Student: How can a nanobody grip a surface where greasy isoleucines and leucines lie among charged glutamates and arginines? That is the problem on this PilZ domain-containing protein from an unclassified Mesorhizobium.

The target: MPEGAETRRDHRQRVLKRATIIISITSSEISCTMRNQHAGGAELKLPAETRIPTEFLLYVPVDGVAYRSVVRWRKNEKVGIQFTGVEPKPRLHYG

The starting nanobody: QVQLVESGGGLVQPGRSLRLSCAASGYPSSSLYRAWYRQAPGKQRELVASITYLGNTDYADSVKGRFTISRDNGKNTVYLQMNSLKPEDTAVYYCNVPFTNYWGQGTQVTVSS

Folding the sequences together gives this model.
Amino acid sequence: MPEGAETRRDHRQRVLKRATIIISITSSEISCTMRNQHAGGAELKLPAETRIPTEFLLYVPVDGVAYRSVVRWRKNEKVGIQFTGVEPKPRLHYG
Amino acid sequence: QVQLVESGGGLVQPGRSLRLSCAASGYPSSSLYRAWYRQAPGKQRELVASITYLGNTDYADSVKGRFTISRDNGKNTVYLQMNSLKPEDTAVYYCNVPFTNYWGQGTQVTVSS
């Protein structure tokens, strides 16, 4: 892990949270983990072959909200996202 | 508080066009998704089209190539352009903010020869 990442973003913390990428309104979902969260974004980890849209809602249960998210970079299993807003806890699993 | 108001429905002949509008108030215009659903008598409500804040769209197979969803984020309004209408498109059309229980009251579209 690059040591400089901490110095570049002084507010980044090592966090590990479960998250759900909501890729369509038909309840298509991808589980991932979120880390290095800060006010403007985060890093996600998910399988390298998993396709995701460039724009999605990221539901983070421990935070009780969904983040509007835009992909800024991807390197294999790591995805850097920018938060563009916050929405209420989504109603999922309509059945 | 949150209101979604559809307009633009009516009675038209097959092959004609209609444009539906849904004006939202009390909910952020920057929210990621907007959607149109429809429900014909005796049928379940079905998704017609959805659009993201940046304009990425998705459509039911039955309307692809004929319907176009669009959104004016400055007006907090979403549109459904319905071309080449068929009798099978007859339904009440609802706008919705996905992943919420916010729905409009619906606007009737009737396609009849």

Tutor: It must cover the hydrocarbon without leaving buried charges unpartnered. Every structure and binding effect here is computed, not measured. Numbering runs sequentially along each chain, without an antibody scheme.

Student: The first round changes the binder's CDR1 Tyr33 to His. The tyrosine rests on the target's Ile25 and Leu57. Does the variant retain less affinity?

Tutor: Yes, far less is predicted, and no reliable pose emerges. A smaller, polar ring probably suits those greasy neighbors poorly. The starting design remains the incumbent, our best so far.

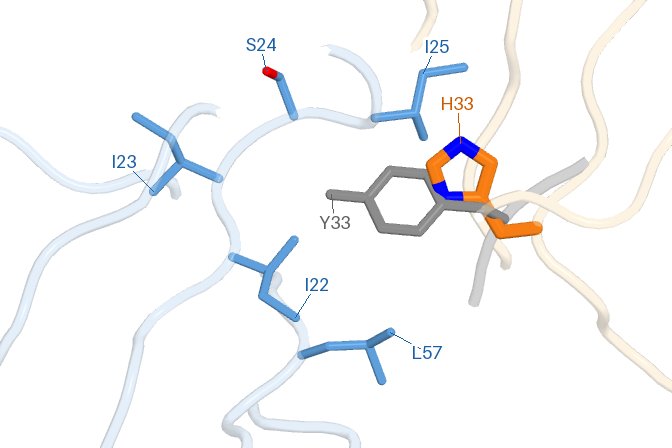
Tyr33 to His overlaid on the incumbent's pose near Ile25 and Leu57, with the old side chain gray, the new orange and target residues blue. Only one of the repeated predictions is pictured each time, with dashes for its possible hydrogen bonds; the discussion ignores those that don't recur across predictions.

Student: CDR2 Ser50 also lies against the target's Ile25. What does Ser50 to Phe do?

Tutor: It weakens predicted binding and leaves the pose uncertain. There may be no room for a ring.

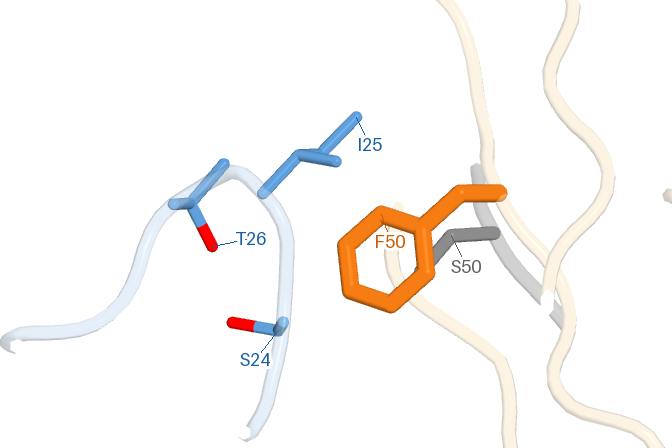
Ser50 to Phe beside the target's Ser24, Ile25 and Thr26.

Student: CDR2 Tyr53 only grazes the target's Glu55. Does Tyr53 to Glu give a stronger binder?

Tutor: No, a much weaker one in the model, with no settled pose. The neighboring carboxylates plausibly repel.

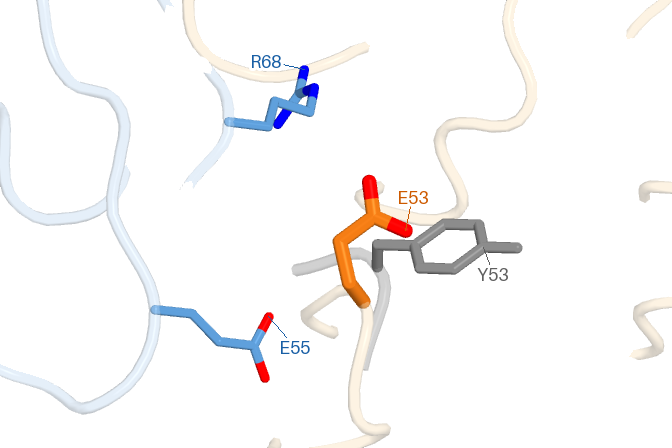
Tyr53 to Glu near the target's Glu55 and Arg68.

Student: Next come Tyr33 to Phe and, in CDR3, Phe99 to Arg. Tyr33 covers the target's Ile25 and Leu57; Phe99 meets its Ile22, Ile25, Leu57, Pro90 and Leu92, and bonds backbone to backbone with Arg91. Could these edits cost some grip?

Tutor: No, the predicted grip tightens, making this the incumbent. Phe33 lies along the target's Ile23, Ser24 and Ile25. Arg99 keeps the backbone pairing, forms a salt bridge with the target's Glu29 and hydrogen-bonds to the backbone of its Ser24, Ser27 and Arg91. The binder's Tyr27 also gains contact with Glu87 and Pro88. Arginine's polar bonds may repay the lost ring, but neither edit can claim the credit alone.

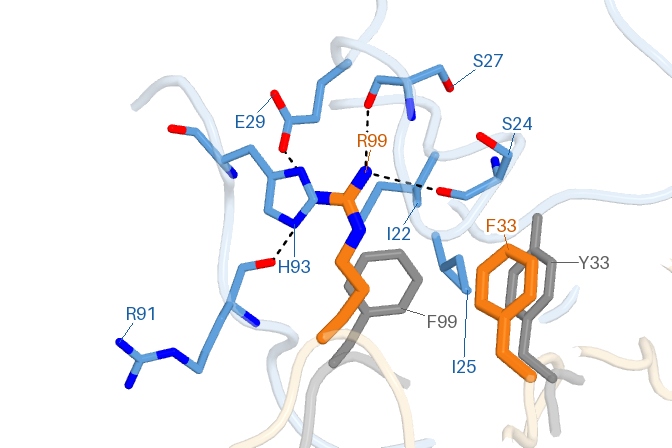
Phe99 to Arg and Tyr33 to Phe, with the target's Ser24, Ile25, Glu29 and Arg91.

Student: What's the verdict on Phe33 to Ile with Arg99 to Phe, replacing that ring on the target's Ile25 and that partner for its Glu29?

Tutor: Strongly unfavorable, by prediction, with no dependable pose. Phenylalanine cannot make the salt bridge and isoleucine offers less surface; either could matter.

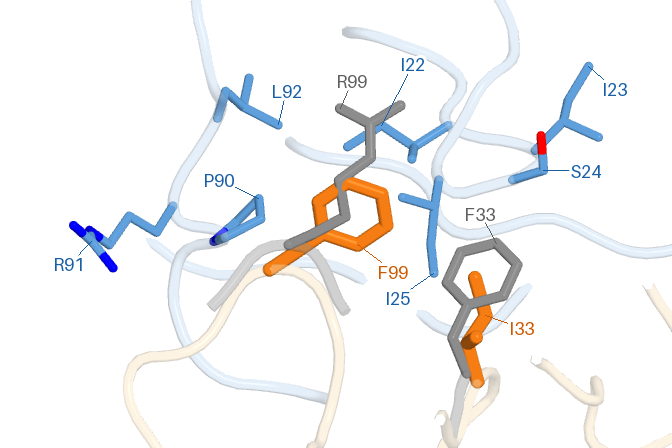
Arg99 to Phe and Phe33 to Ile near the target's Ile22, Ile25 and Arg91.

Student: In CDR1, Tyr27 hydrogen-bonds to the target's Glu87 and leans on Pro88. Leu32 nestles among its Glu55, Phe56, Leu57 and Arg68, with a backbone bond to Glu87. How do Tyr27 to Ile and Leu32 to His alter the interaction?

Tutor: The computed interaction is greatly diminished, and the pose is unresolved. Histidine may fit the leucine's niche badly, though the lost tyrosine could contribute.

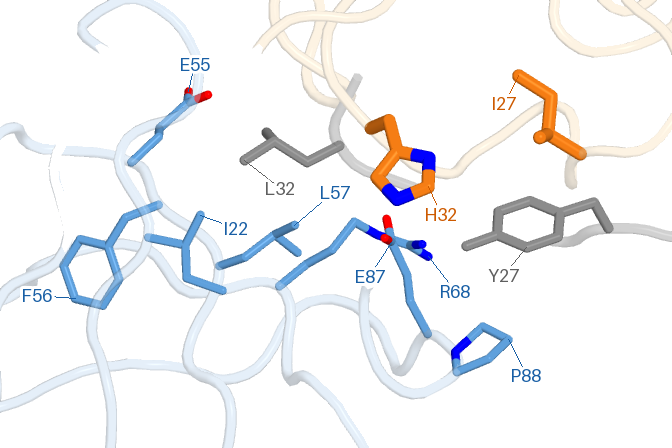
Leu32 to His and Tyr27 to Ile near the target's Leu57, Arg68 and Pro88.

Student: CDR1 Ser31 sits against the target's Glu87. Does Ser31 to Pro retain less affinity?

Tutor: No, it is predicted to hold more, and becomes the incumbent. Proline merely brushes the target's Arg68 and Glu87. The binder's Tyr27 trades its Glu87 hydrogen bond for packing, Pro28 leaves Glu87, and Arg99 reaches the target's Ile22. These shifts don't clearly explain the gain; proline may stiffen the loop in a useful shape.

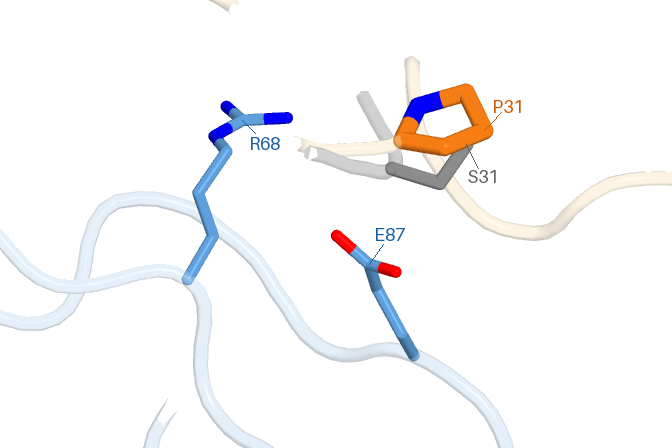
Ser31 to Pro beside the target's Arg68 and Glu87.

Student: Tyr27 now rests on the target's Glu87 and Pro88, while Ser50 hardly reaches its Ile25. What does Tyr27 to His with Ser50 to Arg do?

Tutor: It sharply weakens modelled binding, with no trustworthy pose. A bulky charge beside Ile25 is suspect, but so is the smaller ring.

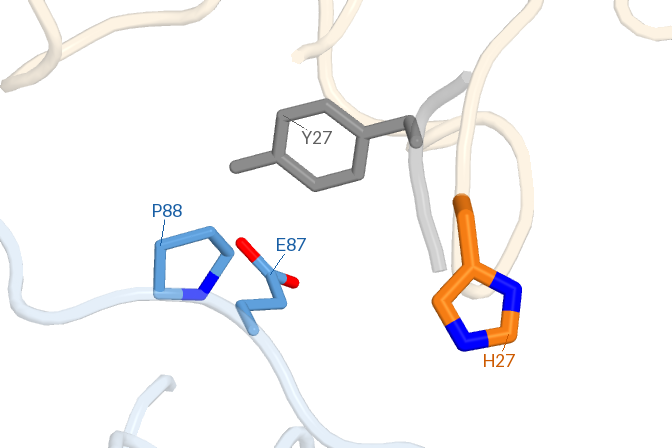
Tyr27 to His overlaid on the incumbent's pose by the target's Glu87 and Pro88.

Student: Is Tyr27 to Ile alone, at that same contact, a stronger binder?

Tutor: No, it is predicted to be weaker. Isoleucine makes no lasting target contact, suggesting that tyrosine's reach and flat face matter.

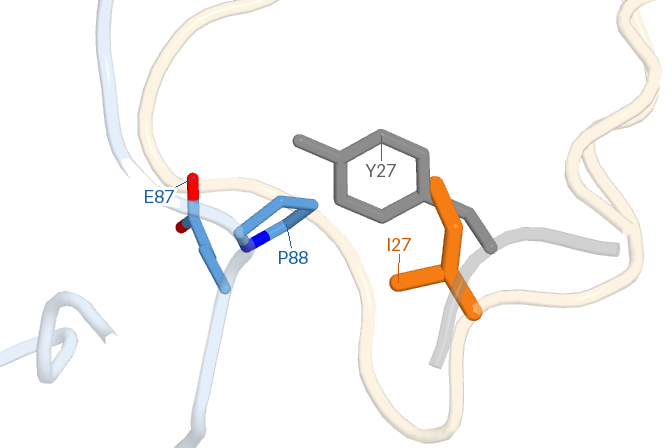
Tyr27 to Ile near the target's Glu87 and Pro88.

Student: Could Ser50 to Ala, at the fringe of the target's Ile25, cost some grip?

Tutor: No, the computed grip stays about as before, and the incumbent keeps serine. Alanine skims Ile25 too. Given the phenylalanine result, smallness seems more important than the hydroxyl.

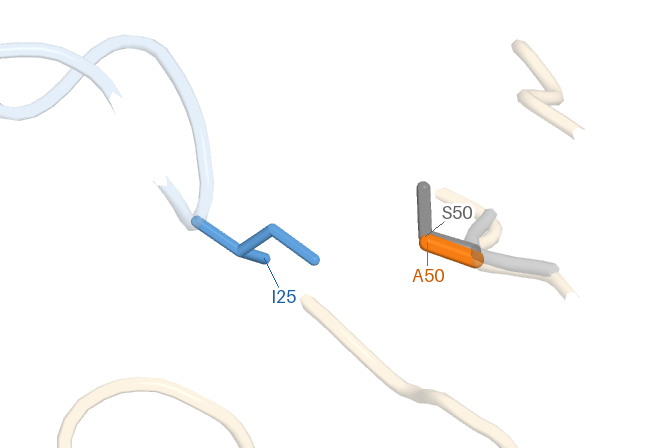
Ser50 to Ala beside the target's Ile25.

Student: Pro31 lightly touches the target's Arg68 and Glu87. What's the verdict on Pro31 to Tyr?

Tutor: Unfavorable, with much weaker binding expected. Tyr31 settles on the target's Glu87 and Pro88, while the binder's Tyr27 loses both. The new ring apparently displaces a useful one, and proline's rigidity is gone too.

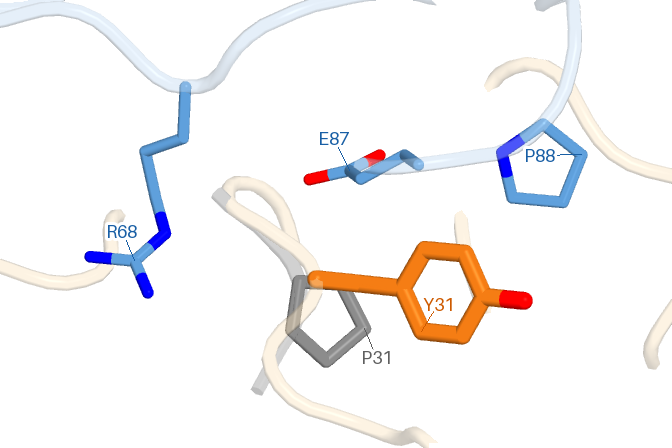
Pro31 to Tyr with the target's Arg68, Glu87 and Pro88.

Student: Phe33 now spans the target's Ile22 through Ile25, and CDR2 Asn56 hydrogen-bonds to its Glu55. How do Phe33 to Ile and Asn56 to His alter the interaction?

Tutor: It is greatly diminished in the prediction. Of that stretch, Ile33 keeps only Ser24; His56 loses the hydrogen bond, and Tyr27 slips off the target's Glu87. Any of these losses could contribute.

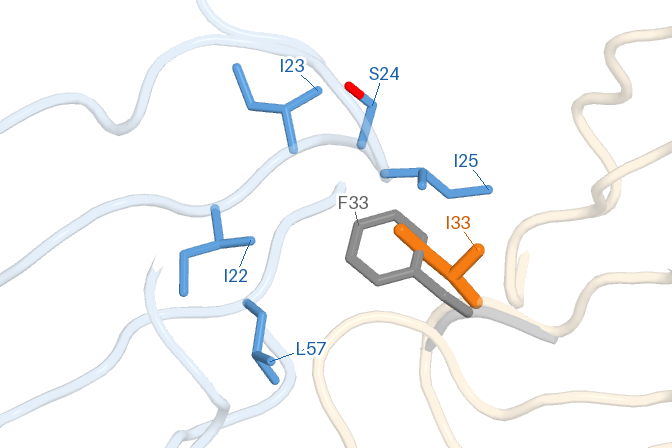
Phe33 to Ile beside the target's Ile22, Ile23, Ser24 and Ile25.

Student: Arg99 engages the target's Ile22, Ser24, Glu29 and Arg91. Does Arg99 to Gly retain less affinity?

Tutor: Yes, far less is predicted, with no convincing pose. Glycine could still bond through its backbone, so the missing side chain or a floppier loop is the likely cause.

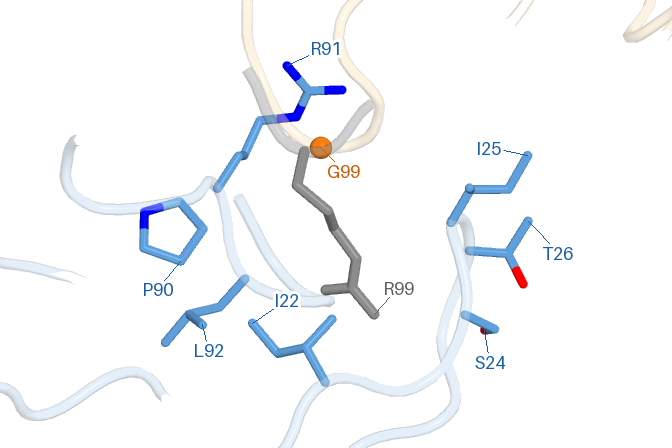
Arg99 to Gly overlaid on the incumbent's pose near the target's Ile22, Ser24 and Arg91.

Student: What does Leu32 to Tyr do, in the niche between the target's Glu55, Phe56, Leu57 and Arg68?

Tutor: It severely weakens computed binding, and no clear pose remains. The niche is probably too tight for a ring with a polar tip.

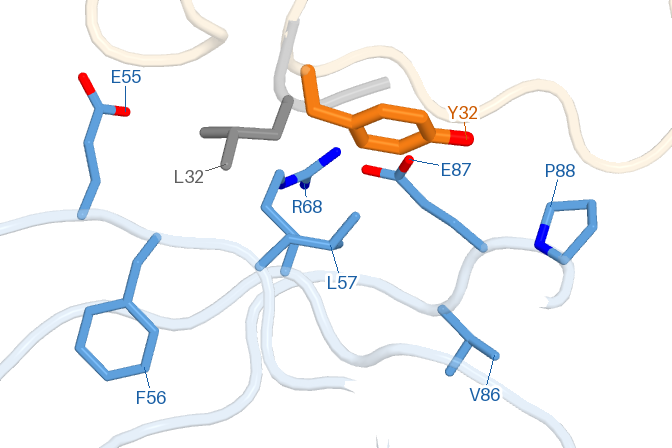
Leu32 to Tyr overlaid on the incumbent's pose among the target's Glu55, Phe56, Leu57 and Arg68.

Student: Pro31 is near the target's Glu87, and Asn56 bonds to its Glu55. Does Pro31 to Lys with Asn56 to Lys give a stronger binder?

Tutor: No, the prediction is far weaker, without a credible pose. Nearby acids don't guarantee salt bridges, and flexible lysines may poorly replace a loop constraint and a short hydrogen-bonding group.

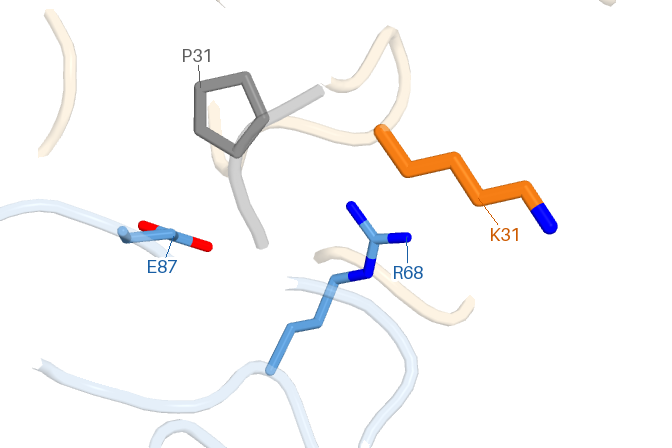
Pro31 to Lys overlaid on the incumbent's pose by the target's Arg68 and Glu87.

Student: CDR2 Thr52 presses on the target's Glu55 and hydrogen-bonds to it. Could Thr52 to Asn, with Leu32 to Tyr in the niche by Leu57, cost some grip?

Tutor: Yes, the modelled grip loosens greatly and the pose is doubtful. Tyr32 alone does comparable damage, so this says little about Asn52.

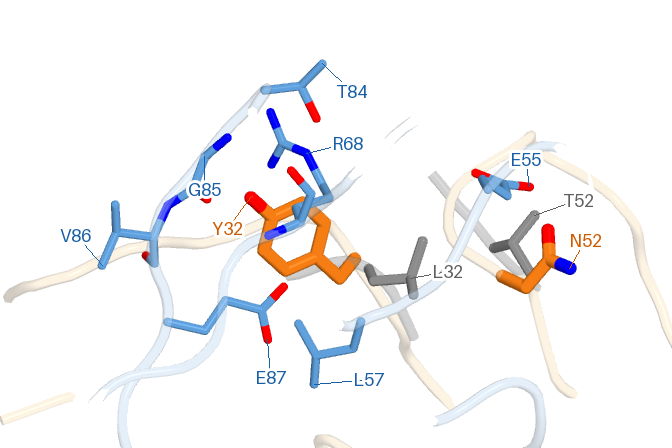
Leu32 to Tyr and Thr52 to Asn, overlaid on the incumbent's pose near the target's Glu55, Leu57 and Arg68.

Student: CDR1 Ser29 hydrogen-bonds to the backbone of the target's Val86, and CDR3 Tyr102 grazes its Pro88. What's the verdict on Ser29 to Gly with Tyr102 to Phe?

Tutor: Indifferent: no real change is predicted, so the incumbent stands. Neither new residue holds a contact, while Tyr27 regains its hydrogen bond to the target's Glu87. The lost contacts may be minor, or offset by that bond.

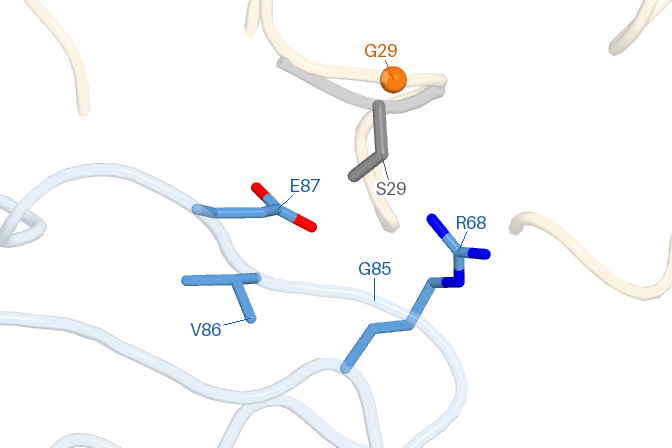
Ser29 to Gly near the target's Gly85, Val86 and Glu87.

Student: Which design is best overall?

Tutor: The one carrying Tyr33 to Phe, Phe99 to Arg and Ser31 to Pro. It is predicted to bind far better than the start, though its modelled interface is only moderately certain.

Its sequence: QVQLVESGGGLVQPGRSLRLSCAASGYPSSPLFRAWYRQAPGKQRELVASITYLGNTDYADSVKGRFTISRDNGKNTVYLQMNSLKPEDTAVYYCNVPRTNYWGQGTQVTVSS

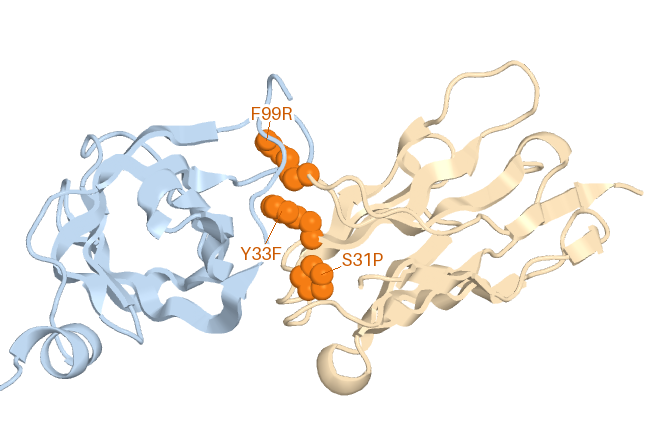
The final complex, target pale blue and binder pale orange, with changed side chains as orange spheres.

Student: So what does this target want from a binder?

Tutor: The predictions favor Phe33 over the target's Ile22 to Ile25, together with Arg99 reaching its Glu29 and nearby backbone. They favor a compact, greasy Leu32 by its Leu57, aromatic Tyr27 against its Glu87 and Pro88, and rigid Pro31 in the loop. The binder's Thr52 and Asn56 supply short polar partners for Glu55, though neither is tested alone. They disfavor bulk at binder positions 31, 32 and 50, histidine at 33, an acid at 53, and stripping the side chain from 99.